Engineer: The target is UPF0235 protein G3M56_013090 from Sulfuriroseicoccus oceanibius: MQVAVRVVPNSRKSQIVGWEPAADDIRGHERMLRIRLNSPPVDGKANRELIRFLSHVWGVRTKDLRLVAGDKGRTKVVEINTDSELPADLVAA

The starting design is a 64-residue minibinder: QPLTPEEKLDFLVFIGFFRQAEASPDGKVEIPPDLKARFRKNRERFLRDAPPEFRRRDYRPLFQ

Where do they meet?

Analyst: Every structure and outcome here is computed, and none is an experimental finding. The binder's first helix lies across target strands and a helix. Its Leu9, Leu12 and Val13 cover a hydrophobic patch formed by target Met1, Val3, Trp19, Leu33, Trp58 and Ile80. Its Glu6 and Asp10 form salt bridges with target Arg31.

Engineer: Call the best design so far the parent. Is the binder's Leu9 to Pro variant better, worse or a tie?

Analyst: Predicted worse. Leu9 rests against target Met1, Val3 and Trp19, while the variant has no reliable placement. Proline probably disrupts the helix.

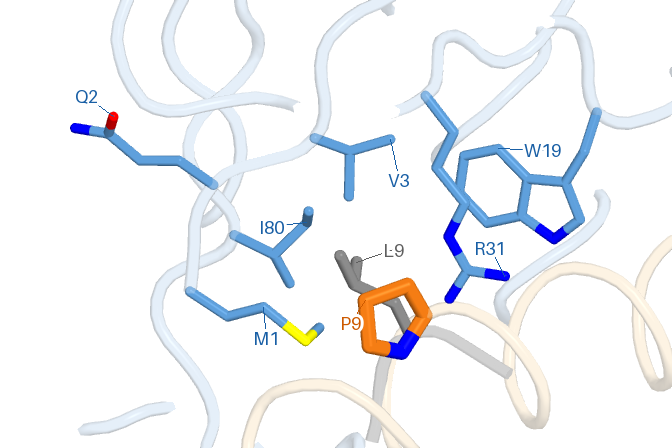
Leu9 to Pro near target Met1, Val3 and Trp19, with the old side chain gray, the new orange and target residues blue. Here and below, any dashes link polar atoms that lie close in one sampled model; a bond that most other predictions lack is treated as absent in the text.

Engineer: How do Pro5 to Arg, Lys8 to Arg, Ala23 to Glu and Asp49 to Ala together compare with the parent?

Analyst: Better in the model, and all four carry forward. Arg5 hydrogen-bonds to the target's Gln2 backbone, Glu23 bonds to its His56, Ala49 meets its Leu90, and Arg8 keeps the contact with its Met1. The binder shifts, and Asp10 gains a hydrogen bond to target Trp19. No single substitution can take the credit.

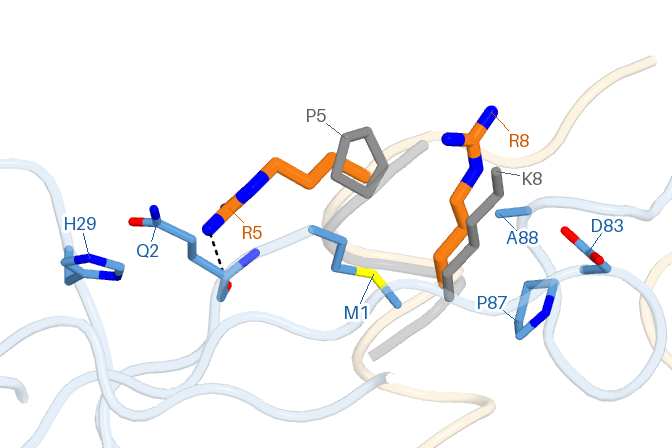
Lys8 to Arg and Pro5 to Arg, with target Met1, Gln2 and His29.

Engineer: Does Asp10 to Met do anything to binding?

Analyst: Yes, it is predicted to weaken it. Methionine touches target Trp19 but gives up the hydrogen bond there and the salt bridge to target Arg31, suggesting that the acid matters.

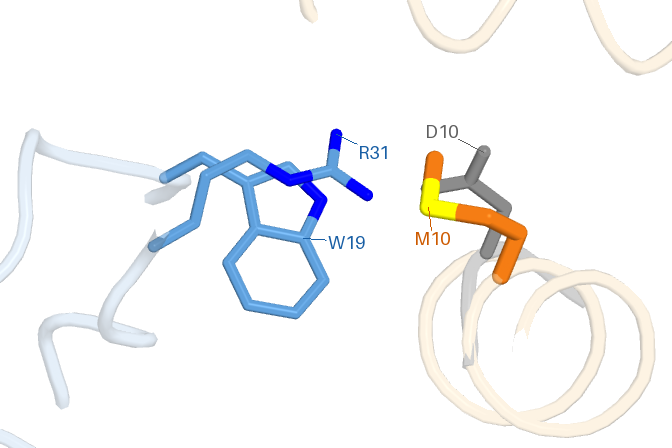
Asp10 to Met beside target Trp19 and Arg31.

Engineer: Rate the variant with Leu9 to Ile, Phe11 to Tyr, Glu23 to Leu and Glu53 to Phe.

Analyst: Worse, as modelled. Ile9 keeps leucine's partners, but position 11 leaves target Leu90 and position 23 leaves target His56. Phe53 removes an acid near target Glu85, yet only grazes the target. The binder also shifts, losing hydrogen bonds to target Arg31 and Trp19, so several causes are possible.

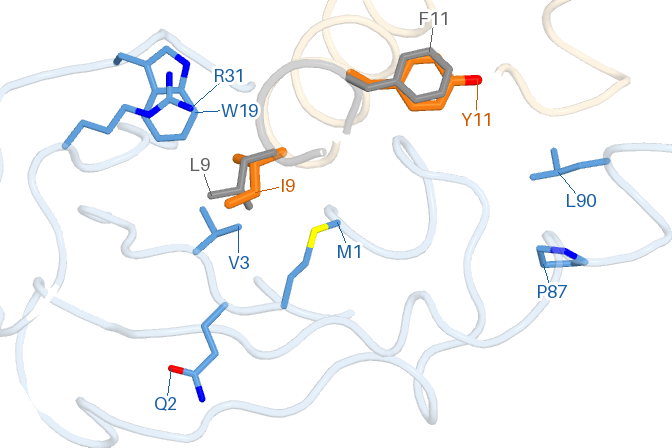
Leu9 to Ile and Phe11 to Tyr, with target Met1, Val3, Trp19 and Leu90.

Engineer: Is Gly16 to Phe better, worse or the same as the parent?

Analyst: About the same in the prediction. Glycine hardly reaches the target, whereas the ring meets target Gln15, Ile16, Phe53 and Val57. However, the binder moves, and its Asp10, Phe17 and Gln20 lose contacts, which may cancel the gain.

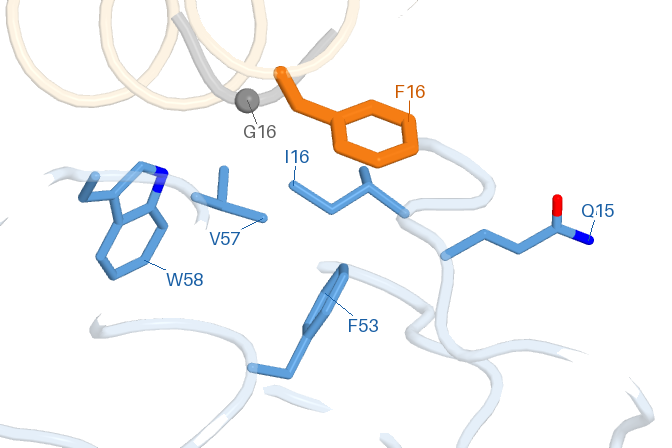
Gly16 to Phe among target Gln15, Ile16, Phe53 and Val57.

Engineer: Does Leu9 to Phe affect binding?

Analyst: Yes, predicted binding is far weaker. No dependable bound arrangement emerges. The ring is probably too bulky for leucine's place between target Met1, Val3 and Trp19.

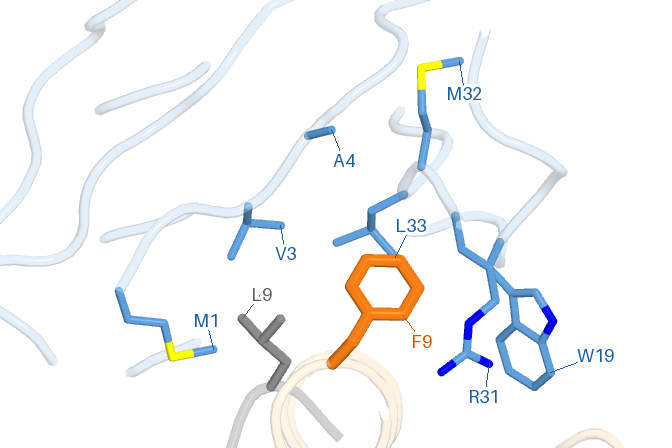
Leu9 to Phe near target Met1, Val3, Trp19 and Leu33.

Engineer: Better, worse or a tie for Leu3 to Arg?

Analyst: A predicted tie, so leucine stays. This binder loop residue loses its contact with target Leu90, apparently at little cost.

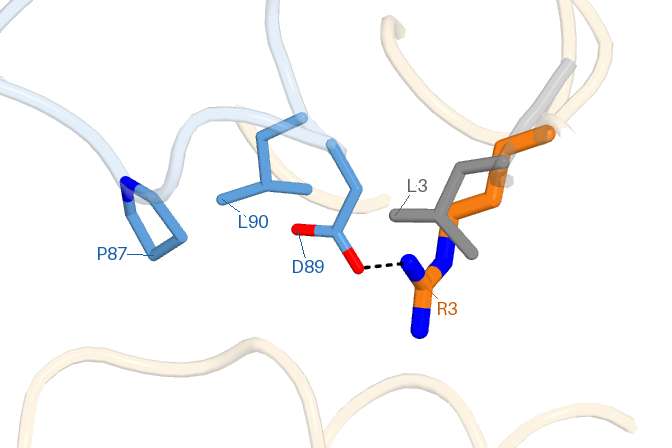
Leu3 to Arg near target Pro87, Asp89 and Leu90.

Engineer: How does Pro2 to Leu compare with the parent?

Analyst: It is modelled as about the same. Proline skims target Leu90, while leucine lies against target Glu85, a charged partner that probably offers little hydrophobic burial.

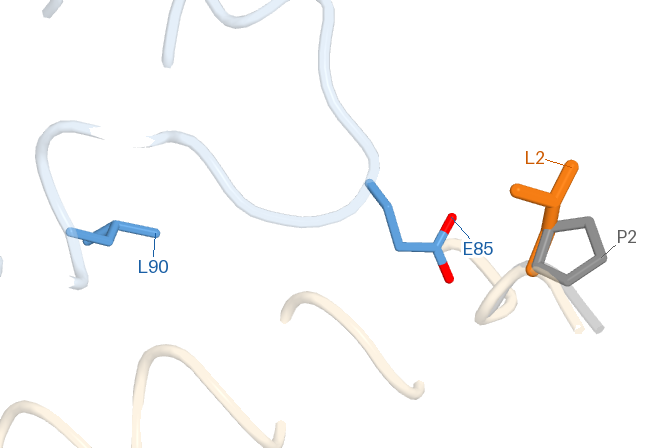
Pro2 to Leu with target Glu85 and Leu90.

Engineer: Does Leu3 to Phe change binding at all?

Analyst: Yes, it strengthens predicted binding and joins the parent. The side chain moves from target Leu90 to Val91, where the larger ring may bury more nonpolar surface. Binder Glu6 also comes near the like-charged target Glu30.

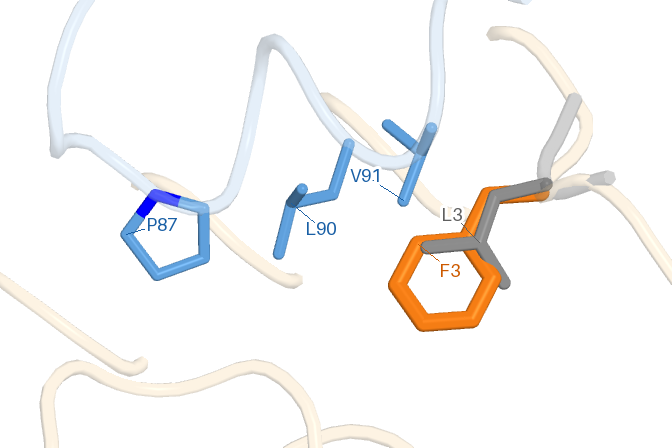
Leu3 to Phe near target Pro87, Leu90 and Val91.

Engineer: What is the verdict on Asp10 to Glu?

Analyst: A computed tie, so aspartate stays. The longer acid keeps the salt bridge to target Arg31, although binder Arg5 and Glu6 lose hydrogen bonds. Given the methionine result, charge seems more important here than length.

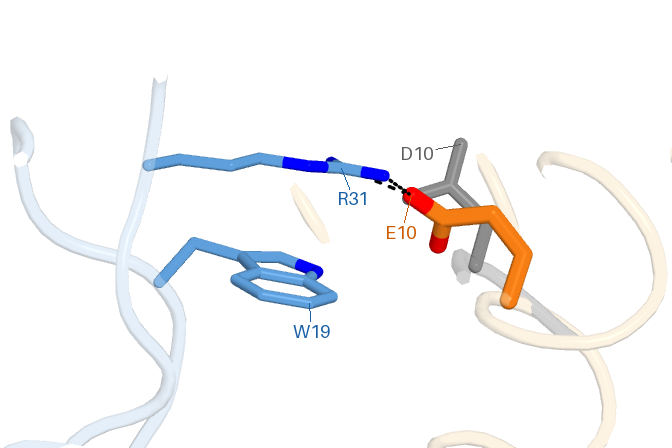
Asp10 to Glu beside target Trp19 and Arg31.

Engineer: Where does a variant with Leu9 to Asn, Phe11 to Val, Leu35 to Tyr and Ala49 to Ser stand against the parent?

Analyst: Far worse, by prediction. Asn9 holds target Trp19 but loses Met1 and Val3. Position 11 trades target Pro87 and Ala88 for Leu90, Tyr35 adds a hydrogen bond to the target's Trp19 backbone, and position 49 remains marginal. A polar residue on the hydrophobic patch is a plausible cause, but it is not isolated.

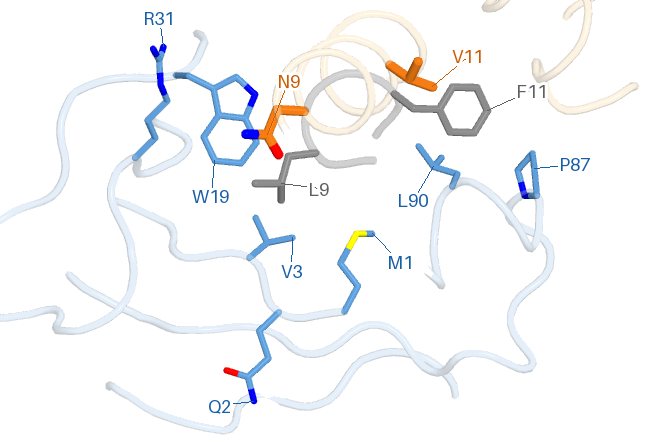
Leu9 to Asn and Phe11 to Val, with target Met1, Val3, Trp19 and Pro87.

Engineer: Does Val13 to Trp have any effect on binding?

Analyst: Yes, it is expected to weaken it greatly. Valine fits against target Trp19 and Leu33, and the variant cannot be placed with confidence. There is probably no room for an indole.

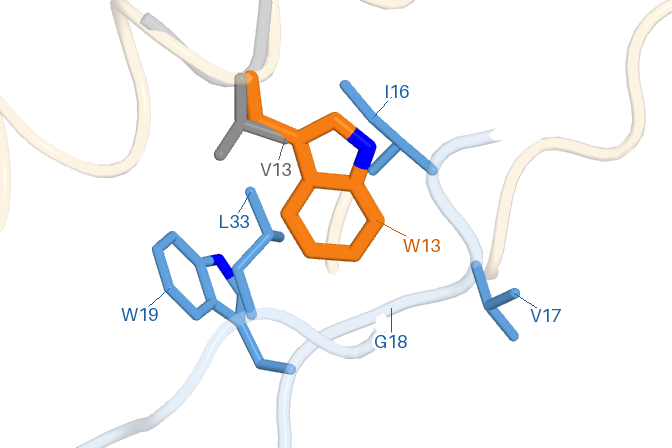
Val13 to Trp near target Ile16, Trp19 and Leu33.

Engineer: Rate Glu6 to Asp together with Gly16 to Ala.

Analyst: Predicted better, and both are kept. Asp6 preserves the salt bridge and backbone hydrogen bond with target Arg31. Ala16 settles against target Ile16 and Val57, and binder Leu12 picks up target Ile80. A methyl may fill a small gap and steady the helix, though the two substitutions cannot be separated.

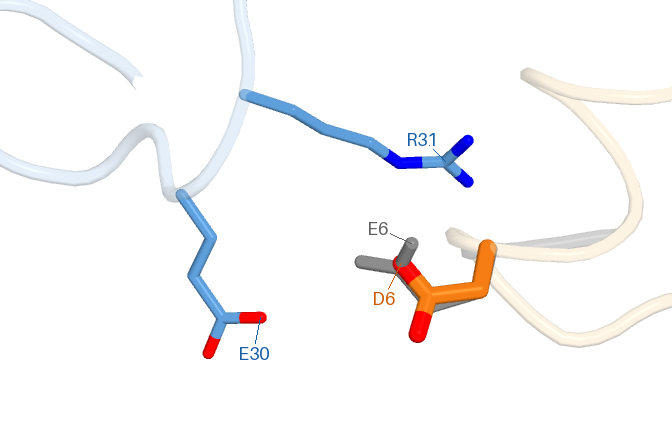
Glu6 to Asp beside target Glu30 and Arg31.

Engineer: Is Phe46 to Tyr better, worse or the same as that parent?

Analyst: Worse in the model. Neither ring, in the binder's third helix, makes lasting contact with the target. Binder Arg8 loses target Met1, but the contacts do not show why.

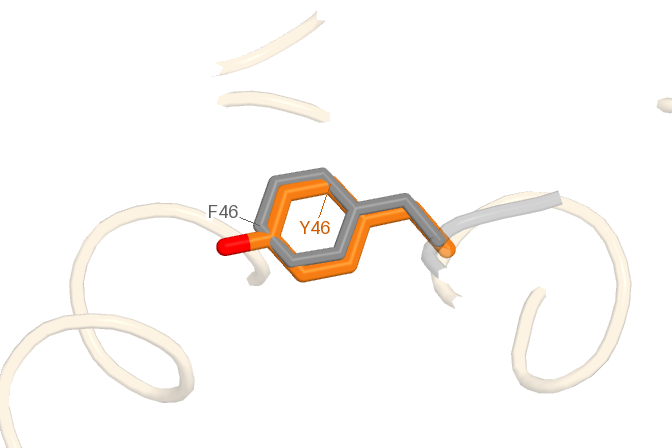
Phe46 to Tyr, with no target residue close enough to draw.

Engineer: Does Leu35 to Phe do anything to binding?

Analyst: Yes, it weakens modelled binding. Both residues merely brush target Trp19 from the binder's second helix. Binder Arg8 and Leu12 swap some partners, which offers no clear explanation.

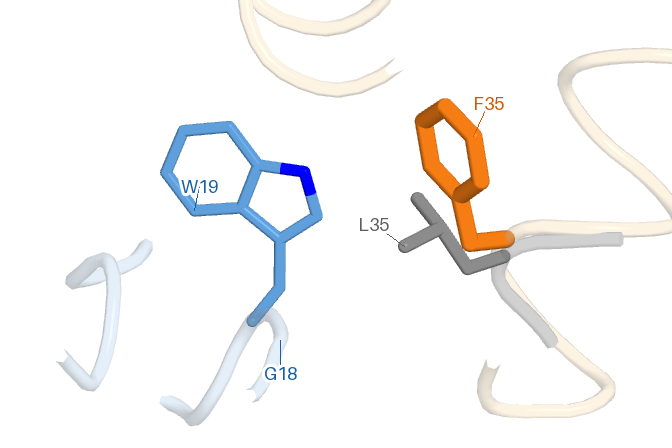
Leu35 to Phe near target Gly18 and Trp19.

Engineer: Better, worse or a tie for Arg43 to Pro?

Analyst: Better, as computed, and it carries forward. This third-helix position has no stable target contact either way. Elsewhere, binder Leu9 gains target Arg31, and binder Arg19 lies against target His56 and hydrogen-bonds to its backbone. The effect may be indirect, through the binder's fold.

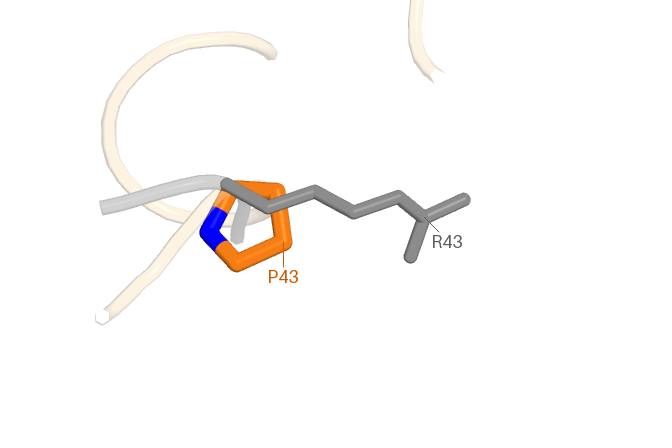
Arg43 to Pro, with no target residue near enough to show.

Engineer: How do Pro2 to Asp, Asp6 to Gln, Phe11 to Asn and Ala50 to Ile together compare with the parent?

Analyst: The prediction is far worse. Neutral Gln6 loses the salt bridge and hydrogen bond with target Arg31, and position 11 slips from target Pro87 to Ala88. Positions 2 and 50 stay off the target. Despite gains elsewhere, including a salt bridge from Arg8 to target Asp89, binder Leu9 and Leu12 lose target Arg31 and Ile80 respectively.

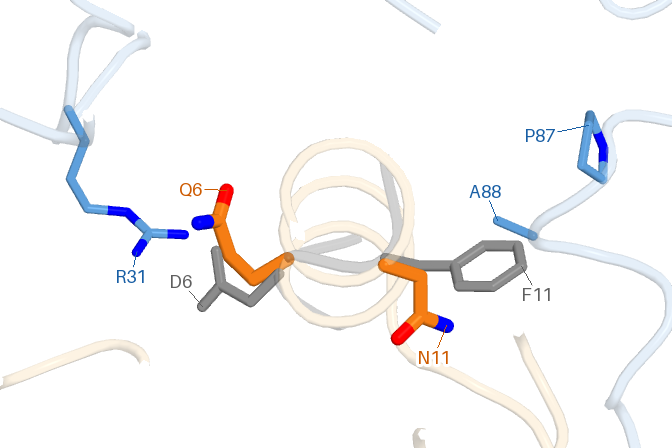
Phe11 to Asn and Asp6 to Gln, with target Arg31, Pro87 and Ala88.

Engineer: Does Phe11 to Ala with Ala50 to Leu alter binding?

Analyst: Yes, it sharply weakens predicted binding. Ala11 no longer reaches target Pro87, and binder Leu9, Leu12 and Arg19 all lose some packing. The missing ring is a likely cause, but Leu50, though off the interface, could disturb the fold.

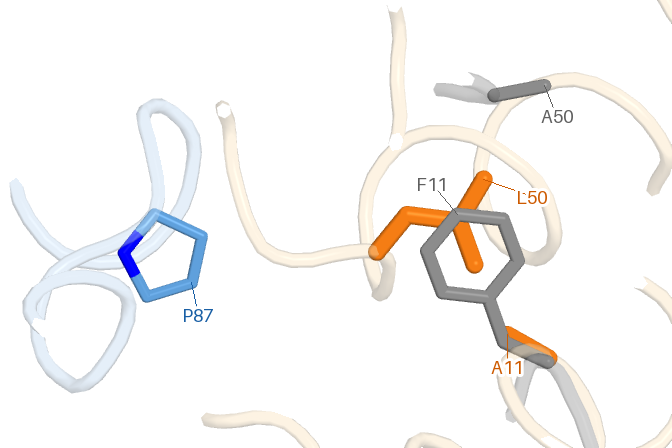
Phe11 to Ala and Ala50 to Leu, with target Pro87.

Engineer: Which design is best overall?

Analyst: The one carrying Leu3 to Phe, Pro5 to Arg, Glu6 to Asp, Lys8 to Arg, Gly16 to Ala, Ala23 to Glu, Arg43 to Pro and Asp49 to Ala: QPFTRDERLDFLVFIAFFRQAEESPDGKVEIPPDLKARFRKNPERFLRAAPPEFRRRDYRPLFQ

It is predicted to be far better than the start, with a confidently modelled interface.

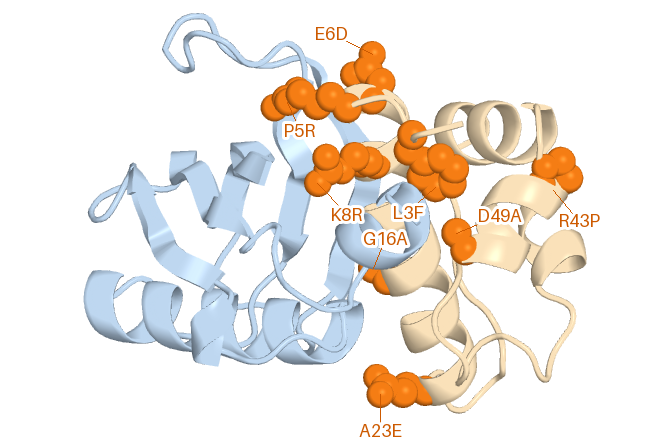
The whole final complex, with the target pale blue, the binder pale orange and side chains that differ from the start as orange spheres.

Engineer: What does this target want from a binder?

Analyst: The predictions favor a helix with modestly sized aliphatic residues, Leu9, Leu12 and Val13, over the patch around target Met1 and Trp19, plus acids at 6 and 10 for target Arg31. Binder Ala16 and Phe17 cover target Ile16, and Phe11 meets target Pro87. Around them, Arg5 hydrogen-bonds to target Gln2 and His29, Gln20 to target Ile16, and Arg19 and Glu23 to target His56. Outside that helix, Phe3 and Pro43 are each favored.

The predictions argue against proline at 9, aromatic bulk at 9 or 13, loss of the acid at 10, and even the mild-looking Phe35 and Tyr46. Every variant replacing Phe11 also fares worse, though always alongside other substitutions.